Our target was the bacterial enzyme dTDP-4-dehydrorhamnose 3,5-epimerase.

Its sequence was: MPLTQSGNVSARRFEIEGPLLLQVRRFGDHRGFFMETYSQRDFEAVGVTDRFVQDNHSLSATPGTLRGMHFQLPPHAQAKLVRVLRGAVLDVIVDLRRASPSFGRHVAATLTAKGAEQLYVPAGFAHGFVTLEPDTEVAYKVTDYYAPECDRGLAWDDPDLALPWPELPDGPLLSAKDRVHPRLRDLPALF

We started from this minibinder: MRRRLGRRNYRYIIYRDLRGKLKAVAVLKSDAEEDREEAVEEFEADGYVLVSQDGRELFLEKR

In silico complex, binder last:
């Protein structure tokens, strides 16, 4: 997969147009580490050009906690820049852009605190993750504020998508809302 | 078979390409042969075949 680099960040593209898997450099010494987890100049140079307006932070205590699949509709569509502060997730995105040659296709990538990976999720993608470790903390930037009238979901377990979640012997820990999202086949054209 | 929770001896990406084929990239944390063997074995158990390797990156496709 092609790689672009600027300063302390590199980005990989996928065959699906839009998403980027980023890696930031971590500078370590006897006290711990330092990272530039967002730098507008360098992130723009590798393809993250959005204006982010809000940062969100979650803690999920139990491995196998699944949040998703979420998206917001225009005029409050969101791009996201997702990273892990502690622990690890499998992050999954699905292309909902009807005109896209990759409509309904997915990318899944591990994001870990130790690996300093980030995932850029363009507007028009459904987004979710499952935690792989206890006490996993996820932080993400968004390009628009919460708009409940535009908030929508996609079924995490859509059988047509066969998303590559890890083995979950007791099923994922889900919110009530995340248990009842529609399948892709039941969504109208939204992007 | 999907990978288990808590496995962190390699990082990975799974995606469906434009032709609908499942592909993966496993990123090894070290050059150790046992790390490579573990990643390959876990993906092979899930129906993937190793196609190529470039440094610490293993490229796999699902049959």

All structures and binding effects here are computed predictions, not experimental measurements.

The first variant had glutamate in place of Lys29, a binder loop residue with no lasting hold on the target. Following this replacement, predicted binding was greatly enhanced, and the variant became the current lead. Glu29 made no steady contact either, and binder Arg11 stopped packing against target Glu117, so the contacts did not explain the gain. A longer-range effect of the charge reversal was one possibility.

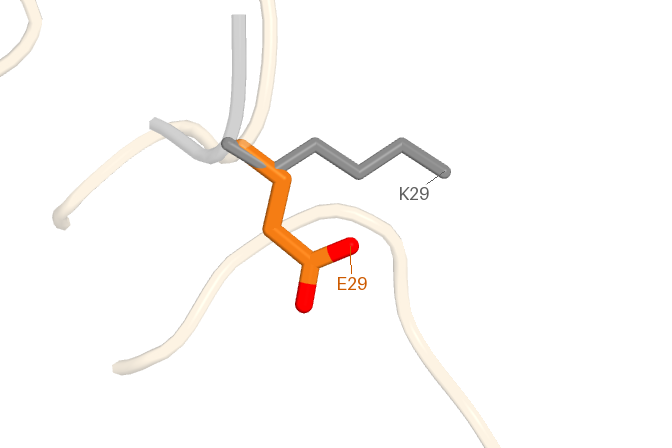
Glutamate in place of Lys29, with no target residue near enough to draw; close-ups show old side chains gray, new ones orange and target residues blue. Dashes in these pictures mark polar contacts in a single prediction; the text goes by what most predictions agree on, which may be fewer bonds.

Next came tyrosine in place of Arg19, a loop residue that only grazed the target's Arg105. The predicted change in binding was a large decrease. Tyr19 found no steady partner, and the binder's first strand lost packing against target Arg105, Val107 and Thr112. Perhaps the arginine had helped position that strand indirectly.

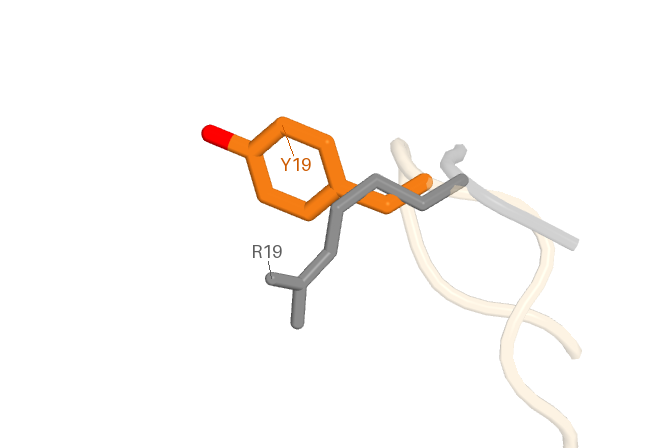
Tyrosine in place of Arg19, with the old binder overlaid on the new pose and no target residue in range.

Within that strand, we had tryptophan in place of Tyr12, which rested against target Leu90 and Thr110 and shared backbone hydrogen bonding with Thr110. Placed in the current lead, tryptophan shifted predicted binding sharply for the worse. Yet it kept those interactions and also reached target Leu132, while binder Ile13 gained target Ala109. The contacts offered no explanation, though the bulkier ring may have fitted less comfortably.

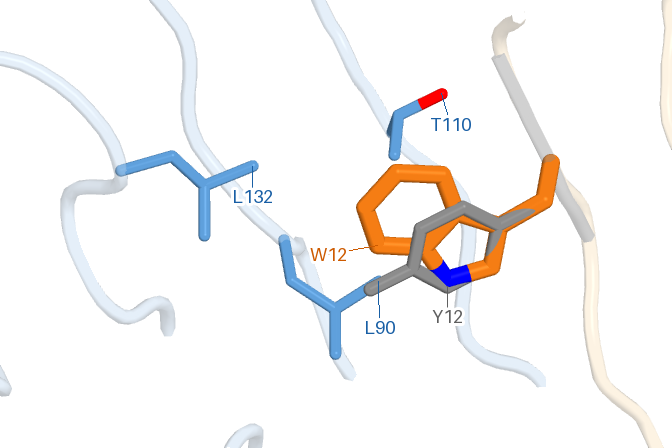
Tryptophan in place of Tyr12, beside target Leu90, Thr110 and Leu132.

The fourth variant paired phenylalanine in place of Leu5 with arginine in place of Lys23. Leu5, in the binder's opening loop, nestled among target Pro63, Gly64, Leu132, Pro166 and Leu168; Lys23, on the second strand, brushed target Glu15. Following these replacements, modelled binding was greatly reduced. Phe5 lost Pro166, Arg23 had no stable contact, and binder Gly6 lost its backbone hydrogen bond to Leu132. The ring may have displaced the loop, but the two replacements could not be judged separately.

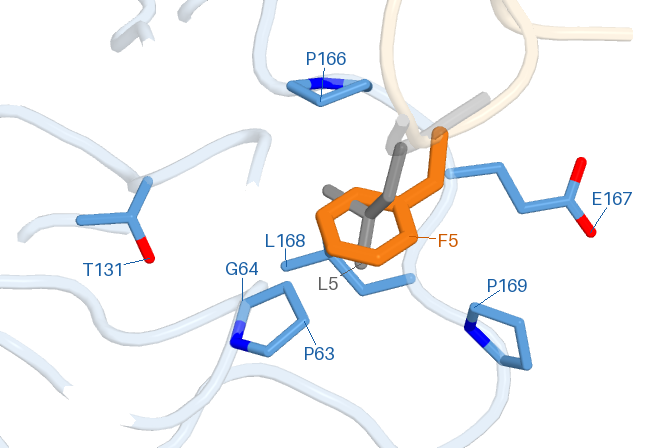
Phenylalanine in place of Leu5, among target Pro63, Gly64, Pro166 and Leu168.

Then four came together: tyrosine in place of Arg3, threonine in place of Ile13, proline in place of Leu18 and aspartate in place of Arg19. Arg3 had hydrogen-bonded to target Pro164 and Glu167; the others had touched target Leu21, Ser102 and, faintly, Arg105, respectively. The computed effect on binding was a decrease. Tyr3 traded those hydrogen bonds for packing against target Pro166, Thr13 met target Phe14 and Ala109, Pro18 met Arg105, and Asp19 held nothing steadily. The lost bonds plausibly contributed, although no single replacement could be blamed.

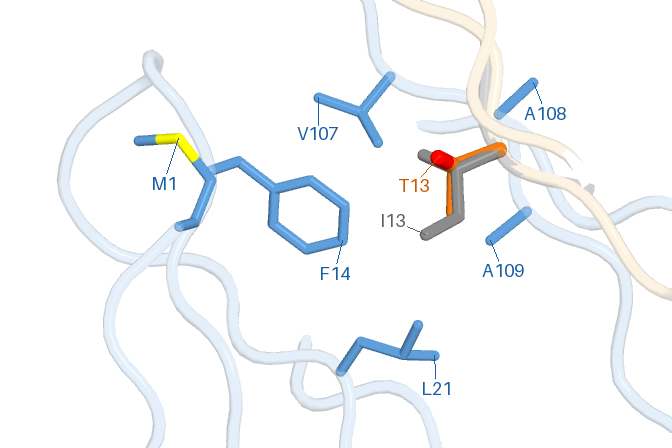
Threonine in place of Ile13, near target Phe14, Leu21 and Ala109.

The sixth variant carried asparagine in place of Arg16 and alanine in place of Leu22. Arg16, on the first strand, lay against target Arg105 and His106 and bonded backbone to backbone with His106, which Leu22 just reached from the second strand. In the current lead, this pair shifted predicted binding favorably, and both were carried forward.

Asn16 kept the arginine's contacts and added hydrogen bonds to His106, including its backbone, while Ala22 had no regular partner. Binder Leu18 also engaged target Glu15, though binder Asp17 lost its bond to Arg105. A short amide probably suited the polar groups along this target strand, but the variant did not isolate its effect.

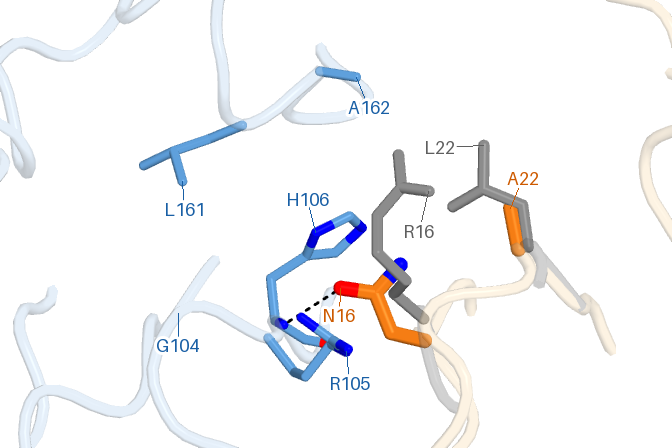
Asparagine in place of Arg16 and alanine in place of Leu22, near target Arg105 and His106.

Next we had glutamate in place of Arg7, asparagine in place of Asp17, leucine in place of Ala22 and methionine in place of Val27. Asp17 had sat near the similarly negative target Glu15; the others had no persistent target contact. Following these replacements, predicted binding was enhanced, and all four entered the current lead.

Asn17 lightly touched target Glu15 and Arg105, the restored Leu22 grazed target His106, and Met27 stayed out of steady contact. Removing the repulsion at position 17 may have helped. However, Glu7 now packed against target Glu133, another like charge, so the credit remained uncertain.

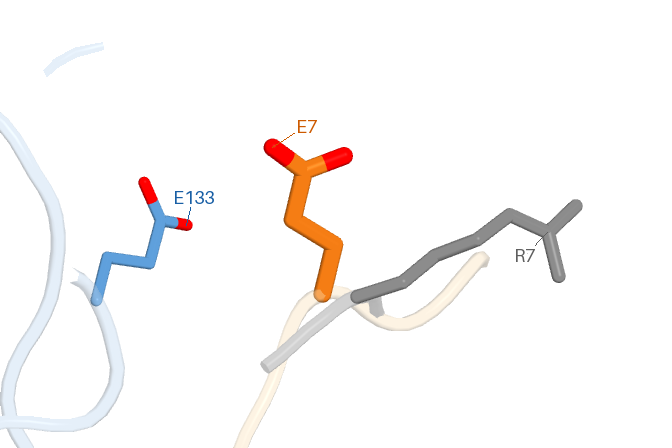
Glutamate in place of Arg7, beside target Glu133.

What about glycine in place of Leu5, the side chain lodged in the target patch around Pro63, Leu132 and Leu168? The predicted change was a decrease in binding. Gly5 only skimmed Leu132, and binder Arg3 and Gly6 lost their backbone bonds to target Glu167 and Leu132, respectively. This suggested that leucine both covered a hydrophobic surface and steadied the surrounding loop.

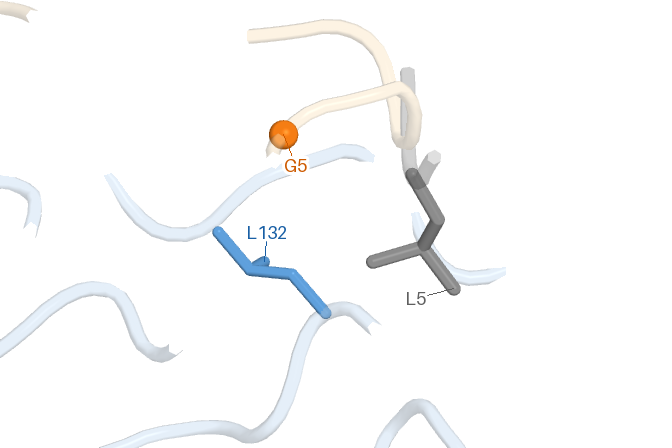
Glycine in place of Leu5, near target Leu132, with the old binder overlaid on the new pose.

The ninth variant combined glutamine in place of Tyr12 with serine in place of Asn16, changing the partners of target Leu90 and Thr110 and of target Arg105 and His106. Placed in the current lead, they moved modelled binding steeply downward. Both kept their backbone pairing, but Gln12 lost the ring's packing, and Ser16 lost the packing and some of the hydrogen bonding to His106. Backbone pairing apparently needed support from the side chains.

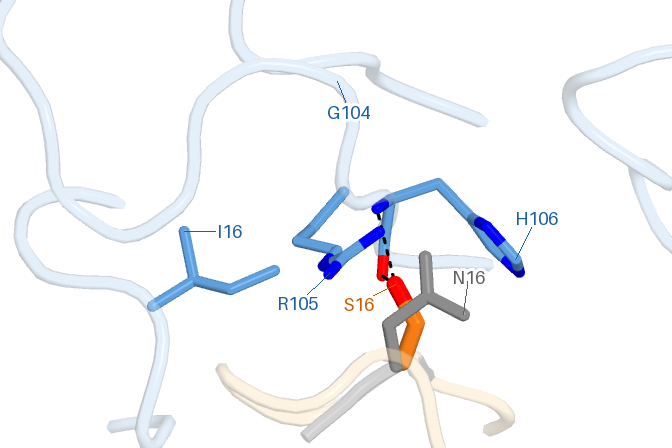
Serine in place of Asn16, near target Gly104, Arg105 and His106.

Then came leucine in place of Tyr12 and lysine in place of Asn17. The tyrosine had covered target Leu90 and Thr110, and the asparagine had brushed target Glu15 and Arg105. Following this pair, predicted binding was greatly reduced. The binder could not be placed reliably, so there were no new contacts to interpret. Losing tyrosine was a plausible cause, though lysine could have contributed.

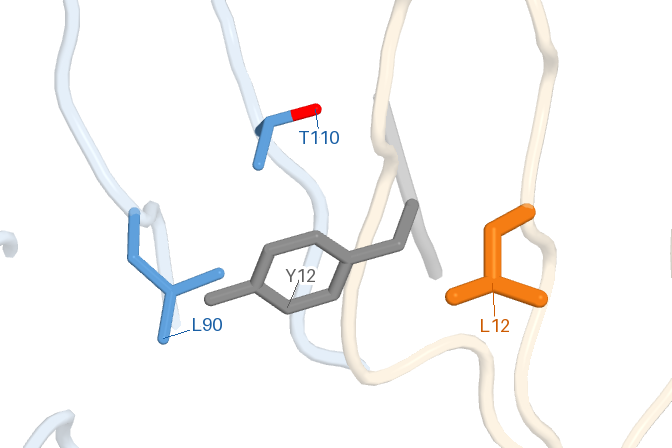
Leucine in place of Tyr12, overlaid on the earlier design's pose beside target Leu90 and Thr110.

Back in the opening loop, we had aspartate in place of Leu5, amid the target's prolines and leucines. For computed binding, the result was a decrease. Asp5 retained only target Pro63 and Leu132, and binder Arg3 again lost its backbone bond to target Glu167. A short, charged side chain was probably a poor match for this greasy surface.

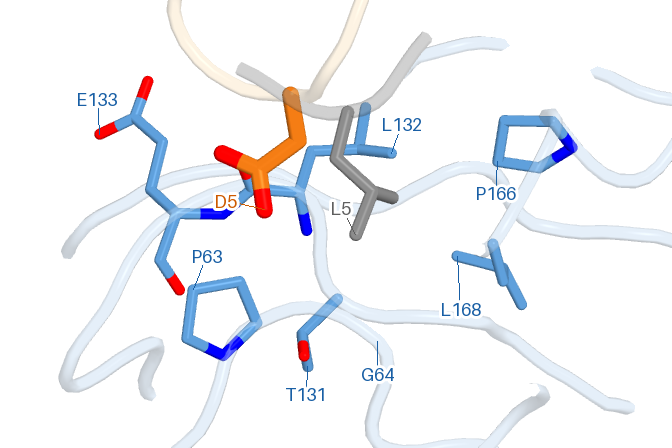
Aspartate in place of Leu5, among target Pro63, Leu132, Pro166 and Leu168.

The twelfth variant had proline in place of Leu18. By then, this loop leucine touched target Glu15 and Ser102, and its backbone hydrogen-bonded to target Glu15 and Arg105. Introduced into the current lead, proline shifted predicted binding unfavorably. The Ser102 contact and the bond to Glu15 disappeared, even as binder Lys23 gained a salt bridge to Glu15. Proline's lack of a backbone amide hydrogen offered a likely reason.

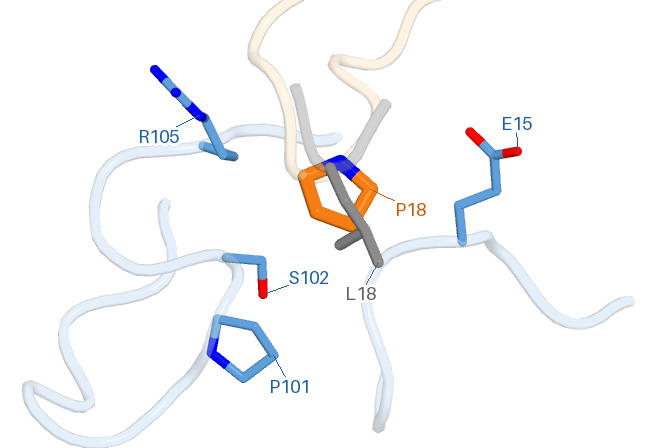
Proline in place of Leu18, near target Glu15, Ser102 and Arg105.

Another variant brought leucine in place of Arg4, valine in place of Leu5, histidine in place of Tyr12 and leucine in place of Asn16. Arg4 had only skirted target Pro166 and Glu167, while the others had engaged the target around Leu132, Leu90 and His106, respectively. Following these replacements, expected binding fell sharply. No trustworthy arrangement of the complex emerged, perhaps because several anchoring points had changed at once.

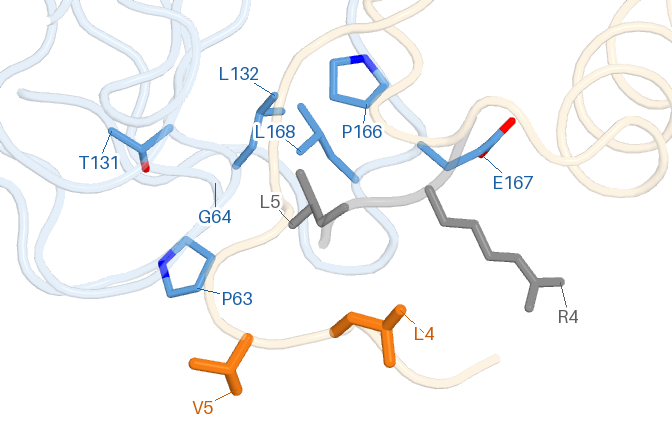
Valine in place of Leu5 and leucine in place of Arg4, overlaid on the earlier design's pose near target Pro63, Leu132, Pro166 and Glu167.

Next were tyrosine in place of Leu5, in the hydrophobic patch, and alanine in place of Arg11, which had formed a salt bridge from the first strand to target Glu117. The modelled change in binding was a decrease. Tyr5 lost target Gly64 and Pro166, and Ala11 scarcely reached target Thr110 and Glu117. Poorer packing, the missing salt bridge or both could have been responsible.

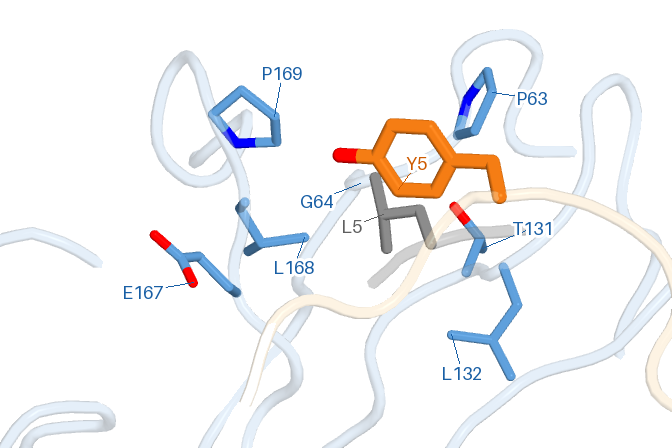
Tyrosine in place of Leu5, among target Pro63, Leu132 and Leu168.

Then we had histidine in place of Tyr12 on its own, at the contact with target Leu90 and Thr110. In the current lead, it shifted predicted binding strongly for the worse. His12 kept Leu90 and the backbone bonds, but exchanged packing against Thr110 for another hydrogen bond. With tryptophan also faring badly, the site seemed to prefer tyrosine's particular size and shape.

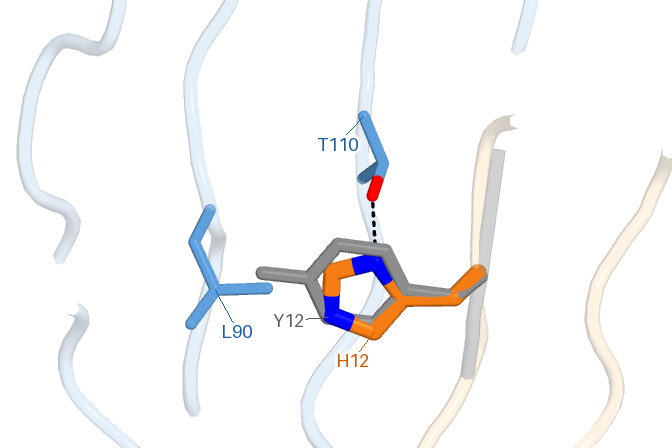
Histidine in place of Tyr12, beside target Leu90 and Thr110.

The sixteenth variant had aspartate in place of Glu7, asparagine in place of Tyr15, leucine in place of Asn16 and tyrosine in place of Leu18. On the target, the old residues had touched, in order, Glu133; Met1 and Val107; Arg105 and His106; and Glu15, Ser102 and Arg105. Following these replacements, predicted binding was greatly reduced. The complex was too uncertain to read, although leucine's side chain could not have supplied Asn16's hydrogen bonds, which may have been part of the cost.

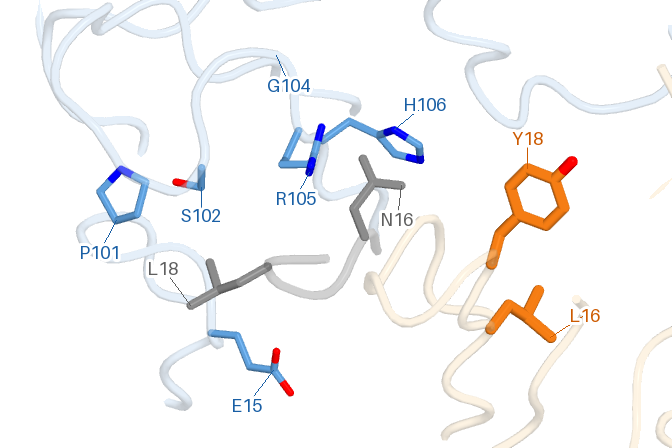
Leucine in place of Asn16 and tyrosine in place of Leu18, overlaid on the earlier design's pose near target Glu15, Ser102, Arg105 and His106.

That left the seventh variant as the best overall, with far better predicted binding than the start. It differed from the start by Glu7, Asn16, Asn17, Met27 and Glu29.

Its sequence was: MRRRLGERNYRYIIYNNLRGKLKAVAMLESDAEEDREEAVEEFEADGYVLVSQDGRELFLEKR

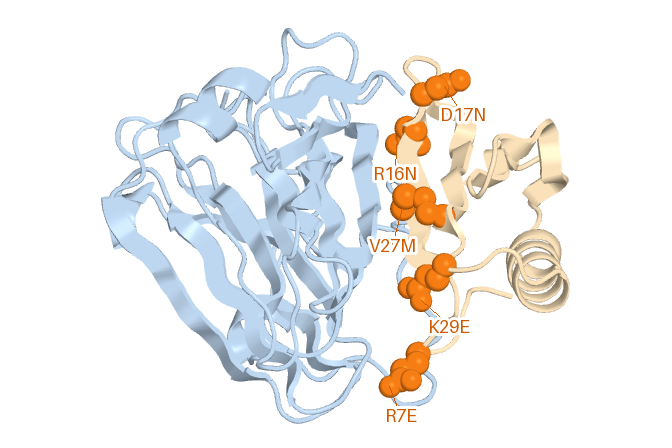
The final complex, with the target pale blue, the binder pale orange and side chains that differ from the start as orange spheres.

So what did this target want? The predictions favored a binder strand paired with the backbone of target His106, Ala108 and Thr110. Along it, they favored tyrosine at position 12 and, on less direct evidence, asparagine at 16. Between those, binder Ile13, Ile14 and Tyr15 supplied hydrophobic packing. In the flanking loops, they favored leucine at 5 for the patch of prolines and leucines, and leucine at 18 with its backbone free to hydrogen-bond. The best design also kept the bonds from binder Arg2 and Arg3 to the target loop around Glu167, and salt bridges from binder Arg11 and Glu57 to target Glu117 and Arg12, respectively. Glutamate at 29 and arginine at 19 were preferred despite little or no direct contact.

The predictions argued against glycine or aspartate at binder position 5, and less certainly against aromatic rings there. They also disfavored proline at 18, tyrosine at 19 and every variant that gave up Tyr12, even one that touched more of the target.